The target is a HIT-like protein from Pseudomonadota: MAEYDNDNIFAKLLRGEIPAIRLYEDEHAVAIMDVMPQAPGHVLVIPRAPSRNLLDADPDVLAKTIPVVQKLARAVKAAFDADGVFVGQFNEAAAGQTVYHLHFHVVPRHEGIEMKRHSDGMEDMEVLKANAEKILTALKASP

The starting minibinder is: SKEEILKGIKEAAAEFLKVRKEVKESGSIEKRKEAVKHLAAIIIGRYRYFGLLEPSDPLYEEAKEAFKIQKDVYLELARPYNF

Structure prediction before any mutation:
């Protein structure tokens, strides 16, 4: 079993070494904007605990993280008037994992619109910030 | 500092150009795939730092131009993997 690498980008982000557009955080998890979004409002929910993925994660960490995933899924659905929300998580390279710190993708979906591929590139920073504001507003409106 | 953000983006841009040249000279698909993974980690980190600059900052346009170099190289190298 591979060991957790403390120098992965999400570990650095959680330590404050790499900035992020933060949408929500508590003692268990952080939610941030994905900079290569597959759709407007693509969010990452990142547990603070240093698990590589679902396979080595503590069940208690998962139990504390899933309500945050739910909160962000509801927020992005409302913020983008989405028809649905894709929630995804990848385990090992064979399944598409590229950063080995457990994280959940939360992606608003609209019928008839395909998700962008990761290699389609970076979203404009001003668009990311504007989309983040929509999500922040939705989070405040959802007690 | 903002000067350090710009310096980092420019250093990364130079690295991207160097890696593009090396990948093209090698002709190796395996080296290209490894290079794309390496560059992805760099460009994401540098873009998150670029996000700390405001359009009104004196260094903004220079940083944006240096970042465009990284973006263009990344897309050029990664695009064939998505046929």
């Amino acid at each position: 079993m591979a060991e957790y690498d403390n120098d992965n980008i999400f570990a650095k982000l959680l330590r404050g070494e790499i900035p992020a557009i933060r949408l929500y955080e508590d003692e268990h998890a952080v939610a941030i904007m994905d900079v290569m979004p597959q759709a407007p409002g693509h969010v990452l929910v990142i547990p603070r605990a240093p698990s590589r993925n679902l396979l080595d994660a503590d069940p208690d960490v998962l139990a504390k993280t899933i309500p945050v995933v739910q909160k962000l899924a509801r927020a992005v659905k409302a913020a983008f008037d989405a028809d649905g929300v894709f929630v995804g998580q990848f385990n090992e390279a064979a399944a598409g994992q590229t950063v080995y710190h457990l994280h959940f993708h939360v992606v608003p979906r609209h019928e008839g619109i395909e998700m962008k591929r990761h290699s389609d590139g970076m979203e404009d920073m001003e668009v990311l910030k504007a989309n983040a504001e929509k999500i922040l507003t939705a989070l405040k409106a959802s007690p | 500092s903002k000067e350090e953000i710009l310096k980092g983006i420019k250093e990364a841009a130079a690295e991207f150009l160097k890696v593009r040249k090396e990948v093209k000279e090698s002709g190796s698909i395996e080296k290209r795939k490894e290079a794309v993974k390496h560059l992805a980690a760099i460009i994401i980190g540098r873009y998150r730092y670029f996000g700390l600059l405001e359009p009104s900052d004196p260094l903004y346009e220079e940083a944006k131009e240096a970042f465009k170099i990284q973006k263009d190289v990344y897309l050029e190298l990664a695009r064939p993997y998505n046929f």

All structures and changes in binding described here are predicted, not measured.

Does Arg48Asn undermine what the starting binder does well? No, it builds on it, with a large predicted gain. In the binder's second helix, Arg48 lies against target Leu13, Ile18, Pro19 and Val35 and hydrogen-bonds to the Met33 backbone. Asn48 touches just target Pro19 and Ala20, while binder Phe50 gains target Met125 and binder Ile44 loses target Met36. A long, charged side chain may fit this largely nonpolar patch poorly. This mutant becomes the reference, the design on which further changes are made and judged.

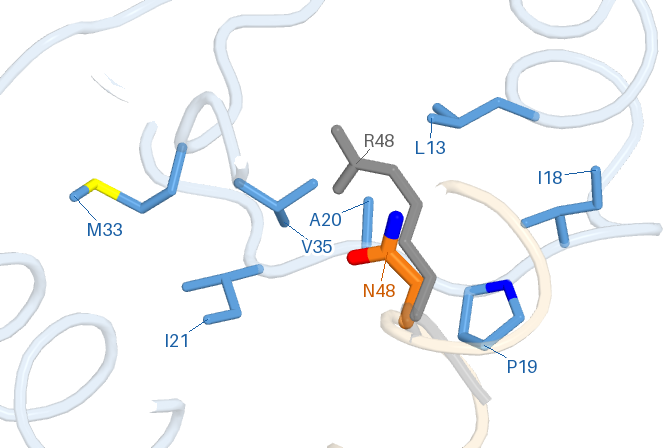
Arg48Asn, with the old side chain gray, the new one orange, and target residues including Ile18, Pro19 and Val35 blue. These views use one predicted model apiece and draw its polar contacts as dashes; the text follows the consensus of the predictions, so the two can differ.

If the Tyr74Val mutant were made, would it lose grip on the target? Yes, its predicted grip would loosen greatly. Tyr74, in the third helix, rests on target Met36, and with valine the binder has no reliable placement. Valine is probably too short to replace the ring.

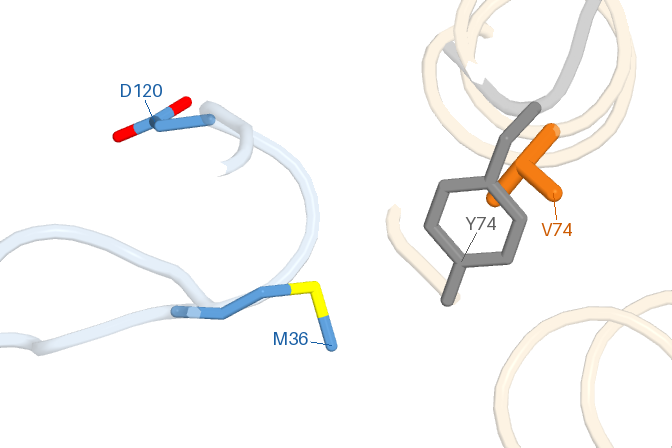
Tyr74Val beside target Met36 and Asp120.

Does His38Lys give better affinity than the reference has? No, predicted affinity is about equal. Neither residue at this second-helix position keeps steady contact with the target, which may explain the indifference. His38 stays.

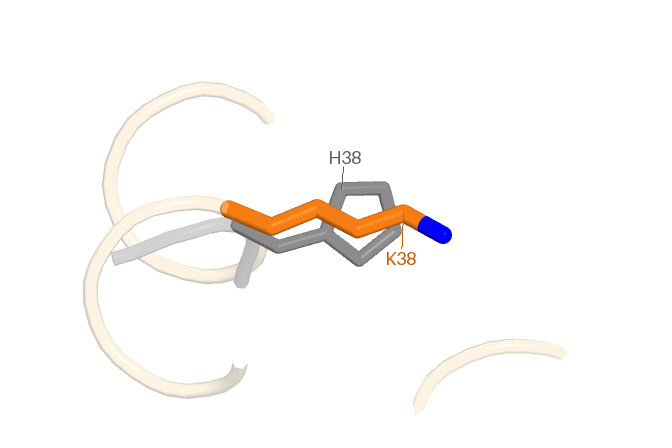
His38Lys, with no target residue near enough to draw.

Do Asn48Asp and Leu52Met undermine the reference? Yes, modelled binding suffers badly. Both original second-helix residues touch target Pro19, and the mutant finds no convincing docking position. A charge against this nonpolar surface could be costly, but the methionine may share the blame.

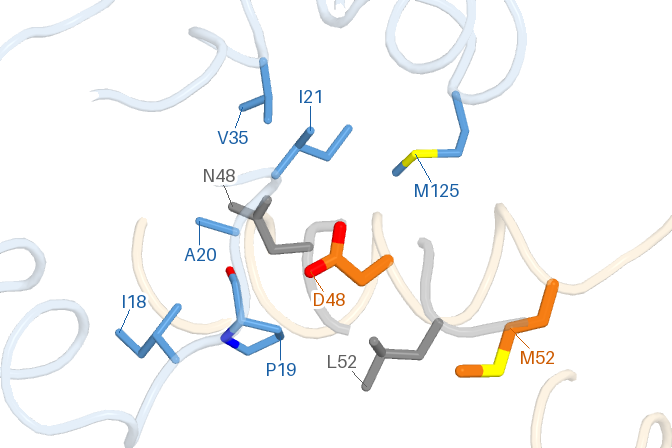
Asn48Asp and Leu52Met near target Pro19 and Ala20.

Would a mutant with Tyr47Glu, Phe67Met and Tyr74Arg lose grip? Yes, its computed grip would be far looser, and its placement is uncertain. In the reference, second-helix Tyr47 nestles among target Val35, Met122 and Met125 and hydrogen-bonds to the backbone of Glu123 and Met125. Third-helix Phe67 and Tyr74 cover target Met122 and Met36, respectively. Aromatic rings suit methionine, but removing them together hides which loss matters.

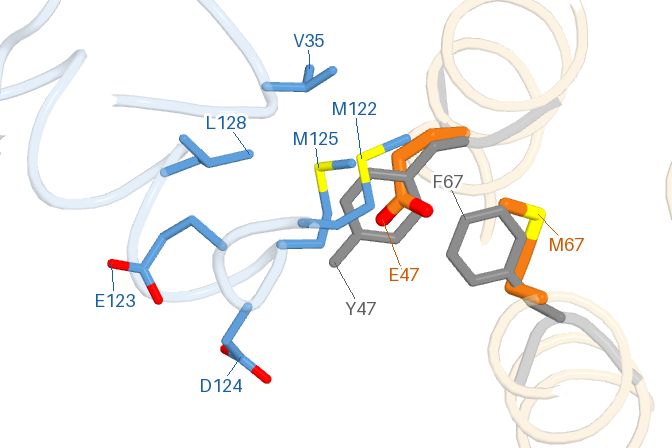
Tyr47Glu and Phe67Met, laid onto the earlier design's pose, near target Val35, Met122 and Met125.

Do Tyr47Met, Gly51Arg and Tyr74Ile improve affinity? No, predicted affinity is much poorer, and no dependable complex emerges. Both tyrosine rings go, and arginine adds bulk where the backbone of second-helix Gly51 hydrogen-bonds to target Lys129. Any of these could be responsible.

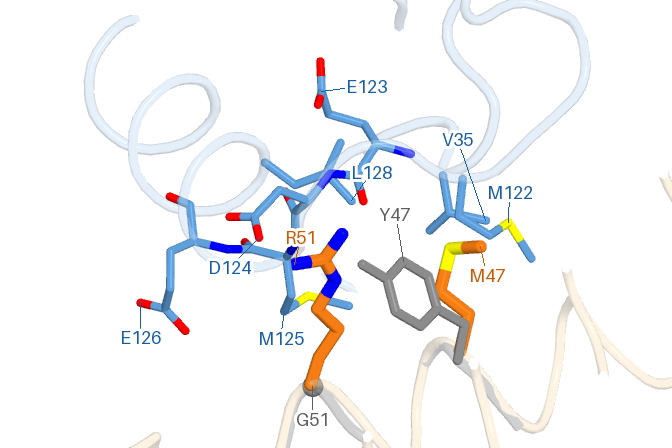
Tyr47Met and Gly51Arg, laid onto the earlier design's pose, near target Met122, Met125 and Glu126.

Does Tyr49His undermine the reference? Yes, predicted binding falls sharply, leaving the binder's position unclear. Second-helix Tyr49 covers target Ile18 and Pro19 and hydrogen-bonds to the Glu17 backbone. The smaller, more polar histidine presumably covers that patch less well.

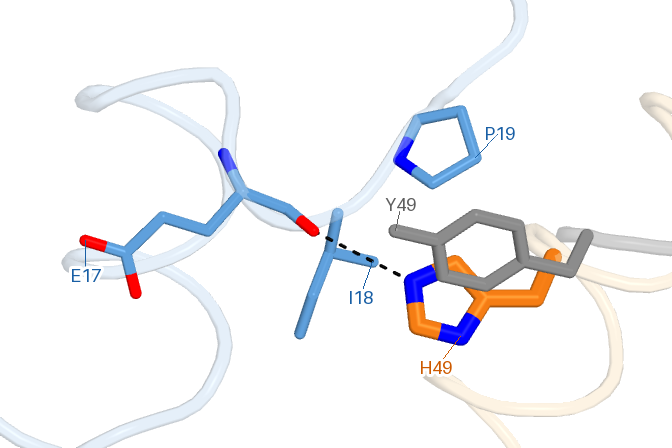
Tyr49His beside target Glu17, Ile18 and Pro19.

Would Gly45Phe with Asn48Tyr loosen the binder's grip? Yes, its expected grip would be far weaker, with no trustworthy bound arrangement. Second-helix Gly45 grazes target Ile9 and Ile18, and binder Asn48 meets target Pro19 and Ala20. Large rings at either position may crowd the helix away.

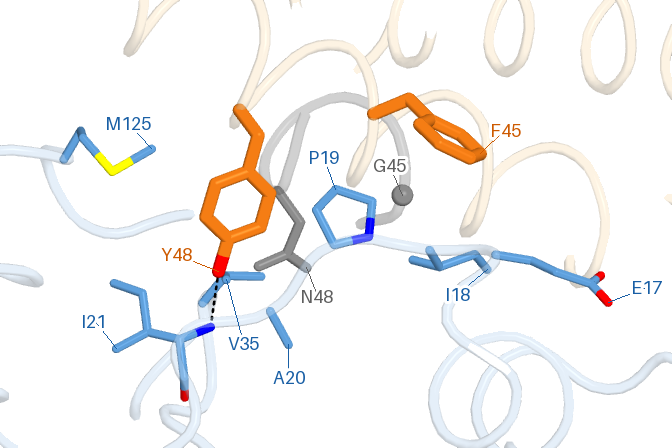
Gly45Phe and Asn48Tyr near target Ile18, Pro19 and Val35.

Do Phe50Lys, Gly51Pro and Glu54Lys give better affinity? No, computed affinity is far poorer, and the docking is unresolved. In the reference, binder Phe50 leans on target Met125, while binder Gly51 bonds to target Lys129 and binder loop residue Glu54 brushes it. Lost packing, a proline-distorted helix and repulsion between lysines are all plausible causes.

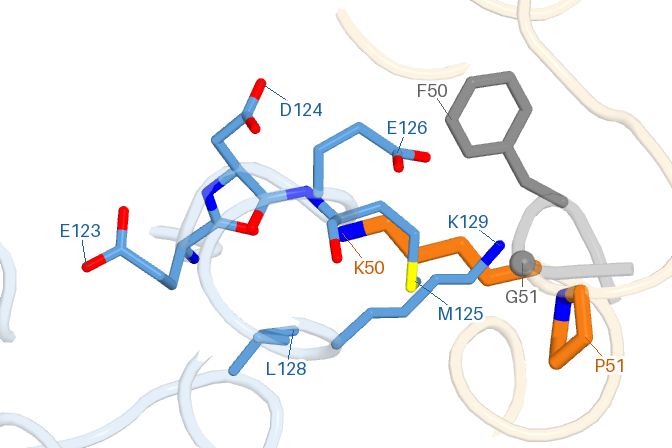
Phe50Lys and Gly51Pro, laid onto the earlier design's pose, near target Met125 and Lys129.

Does Phe50Val alone undermine the reference? Yes, the predicted loss is large. Phenylalanine reaches from the second helix to target Met125, whereas valine makes no lasting target contact. Being hydrophobic is apparently not enough without the right reach and shape.

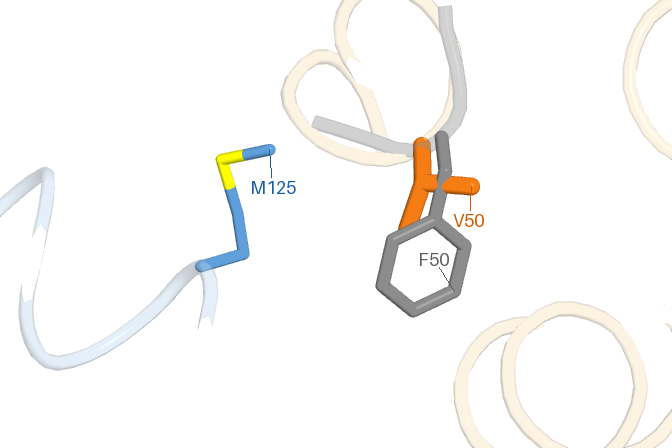
Phe50Val beside target Met125.

Would a mutant with Ala41Glu, Tyr49Phe and Tyr81Phe lose grip? No, its predicted grip would tighten. Where second-helix Ala41 only skims target Ile9, Glu41 presses against it and hydrogen-bonds to its backbone. Binder Phe49 gives up the bond to target Glu17 but still covers Ile18 and Pro19. In a binder loop, Phe81 brushes target Ser119, where tyrosine had no steady contact. No single change can be credited, and all three enter the new reference.

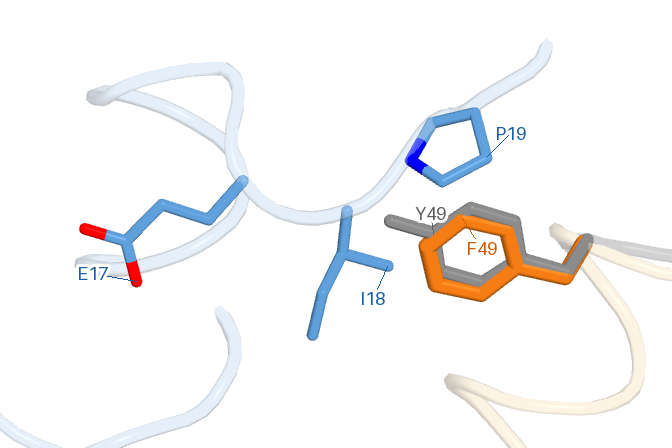
Tyr49Phe beside target Glu17, Ile18 and Pro19.

Does Asn48Leu give better affinity than this reference has? No, modelled affinity is poorer. Leucine adds target Ile18 and Val35 to asparagine's contact with Pro19, and binder Ile44 regains target Met36, but binder Glu41 loses its hydrogen bond to target Ile9. The extra packing may come at the price of shifting the helix.

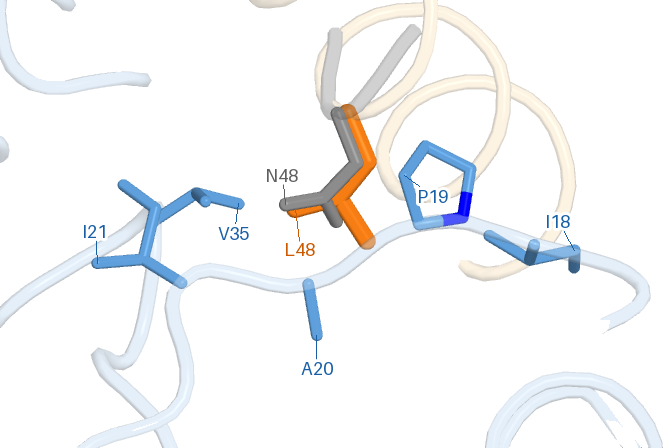
Asn48Leu near target Ile18, Pro19 and Val35.

Do Glu41Gln and Phe50Trp undermine the reference? Yes, predicted binding is far worse, and no credible binding mode appears. Neutral glutamine may bond less well to the backbone of target Ile9, or tryptophan may be too bulky beside target Met125. This mutant cannot separate the two.

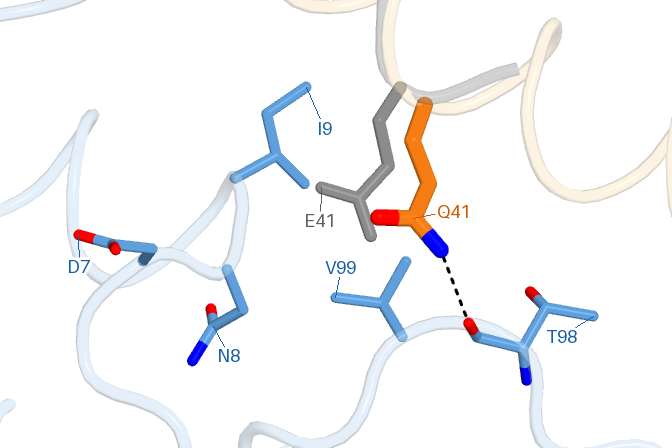
Glu41Gln near target Asn8, Ile9 and Val99.

If the Phe49Gln mutant were made, would it lose grip? Yes, its computed grip would slacken severely, with no settled position on the target. As with histidine, a polar side chain seems a poor substitute for a six-membered ring over target Ile18 and Pro19.

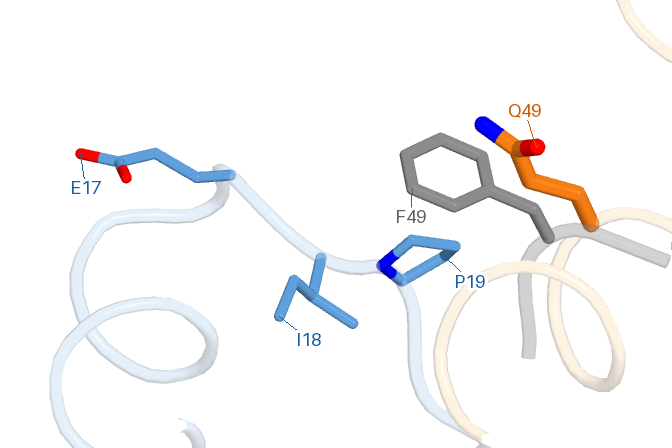
Phe49Gln beside target Glu17, Ile18 and Pro19.

Do Glu41Ala and Phe49Arg improve affinity? No, expected affinity is much poorer. Binder Ala41 loses the hydrogen bond and most contact with target Ile9. Binder Arg49 bonds to the backbone of target Glu17 and keeps Pro19 but loses Ile18. Elsewhere, binder Tyr47 gains target Leu128, and binder Asn48 bonds to the backbone of target Pro19. These gains apparently cannot offset the combined losses.

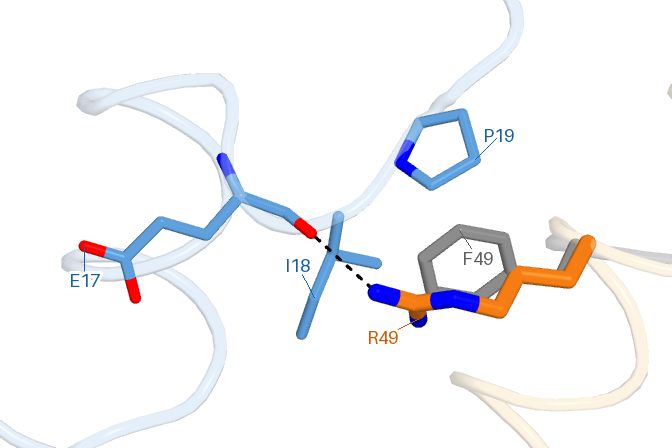
Phe49Arg beside target Glu17, Ile18 and Pro19.

Do Ile44Pro, Tyr47Phe and Leu75Thr undermine the reference? Yes, modelled binding drops steeply. Binder Pro44 still touches target Ile9 and Val35, but binder Glu41 lets go of Ile9, perhaps because proline distorts the second helix. Binder Phe47 keeps its packing and adds target Leu128 but, lacking a hydroxyl, loses the bonds to target Glu123 and Met125. Third-helix Leu75 rests on target Asp120, whereas threonine merely grazes target Gly121. Binder Phe83 also leaves target Thr98. The harm cannot be assigned to one change.

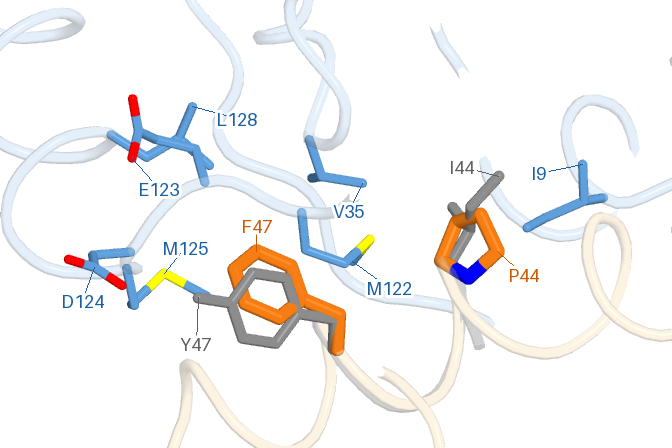
Ile44Pro and Tyr47Phe near target Ile9, Val35, Glu123 and Met125.

Would Gly45Ala with Phe67Met loosen the binder's grip? No, its predicted grip would tighten. Binder Ala45 settles against target Ile18, which glycine hardly reached, and binder Met67 preserves contact with target Met122, although binder Phe83 loses target Thr98. Alanine may fill a small gap and steady the helix, but its effect is not isolated. Both changes are kept.

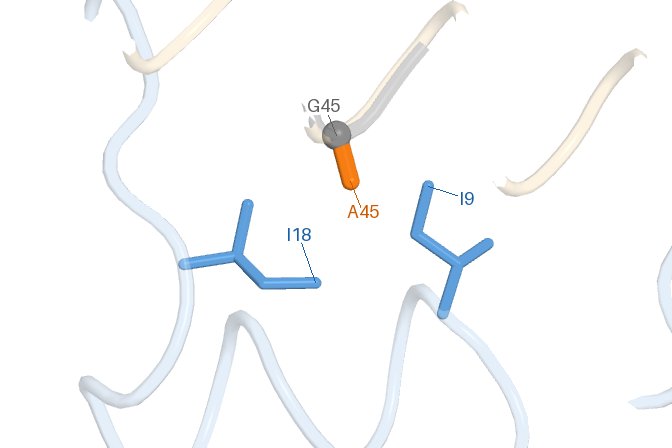
Gly45Ala beside target Ile9 and Ile18.

This last mutant is the best overall, with a confidently modelled interface and far better predicted binding than the start. It carries Ala41Glu, Gly45Ala, Arg48Asn, Tyr49Phe, Phe67Met and Tyr81Phe.

Its sequence is: SKEEILKGIKEAAAEFLKVRKEVKESGSIEKRKEAVKHLAEIIIARYNFFGLLEPSDPLYEEAKEAMKIQKDVYLELARPFNF

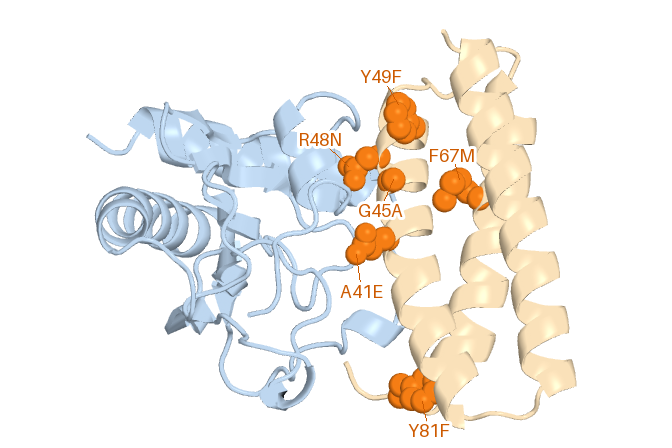
The final complex, with the target pale blue, the binder pale orange and side chains that differ from the start as orange spheres.

The predictions favor a binder whose second helix fits closely along target Ile9, Ile18, Pro19 and Val35, with hydrophobic side chains covering the target's methionines. Single changes give the clearest guidance for the binder: compact, neutral asparagine at 48, phenylalanine or tyrosine at 49, tyrosine at 74 against target Met36, and phenylalanine at 50, although its contact with target Met125 is not evident in the final model.

Combined changes more tentatively support binder Glu41 beside target Ile9, small residues at binder positions 45 and 51, binder Tyr47 bonded to the target backbone, and methionine or phenylalanine at 67 against target Met122. The predictions disfavor arginine or leucine at 48, strongly polar residues at 49, short replacements for the rings at 50 and 74, and probably proline within the second helix.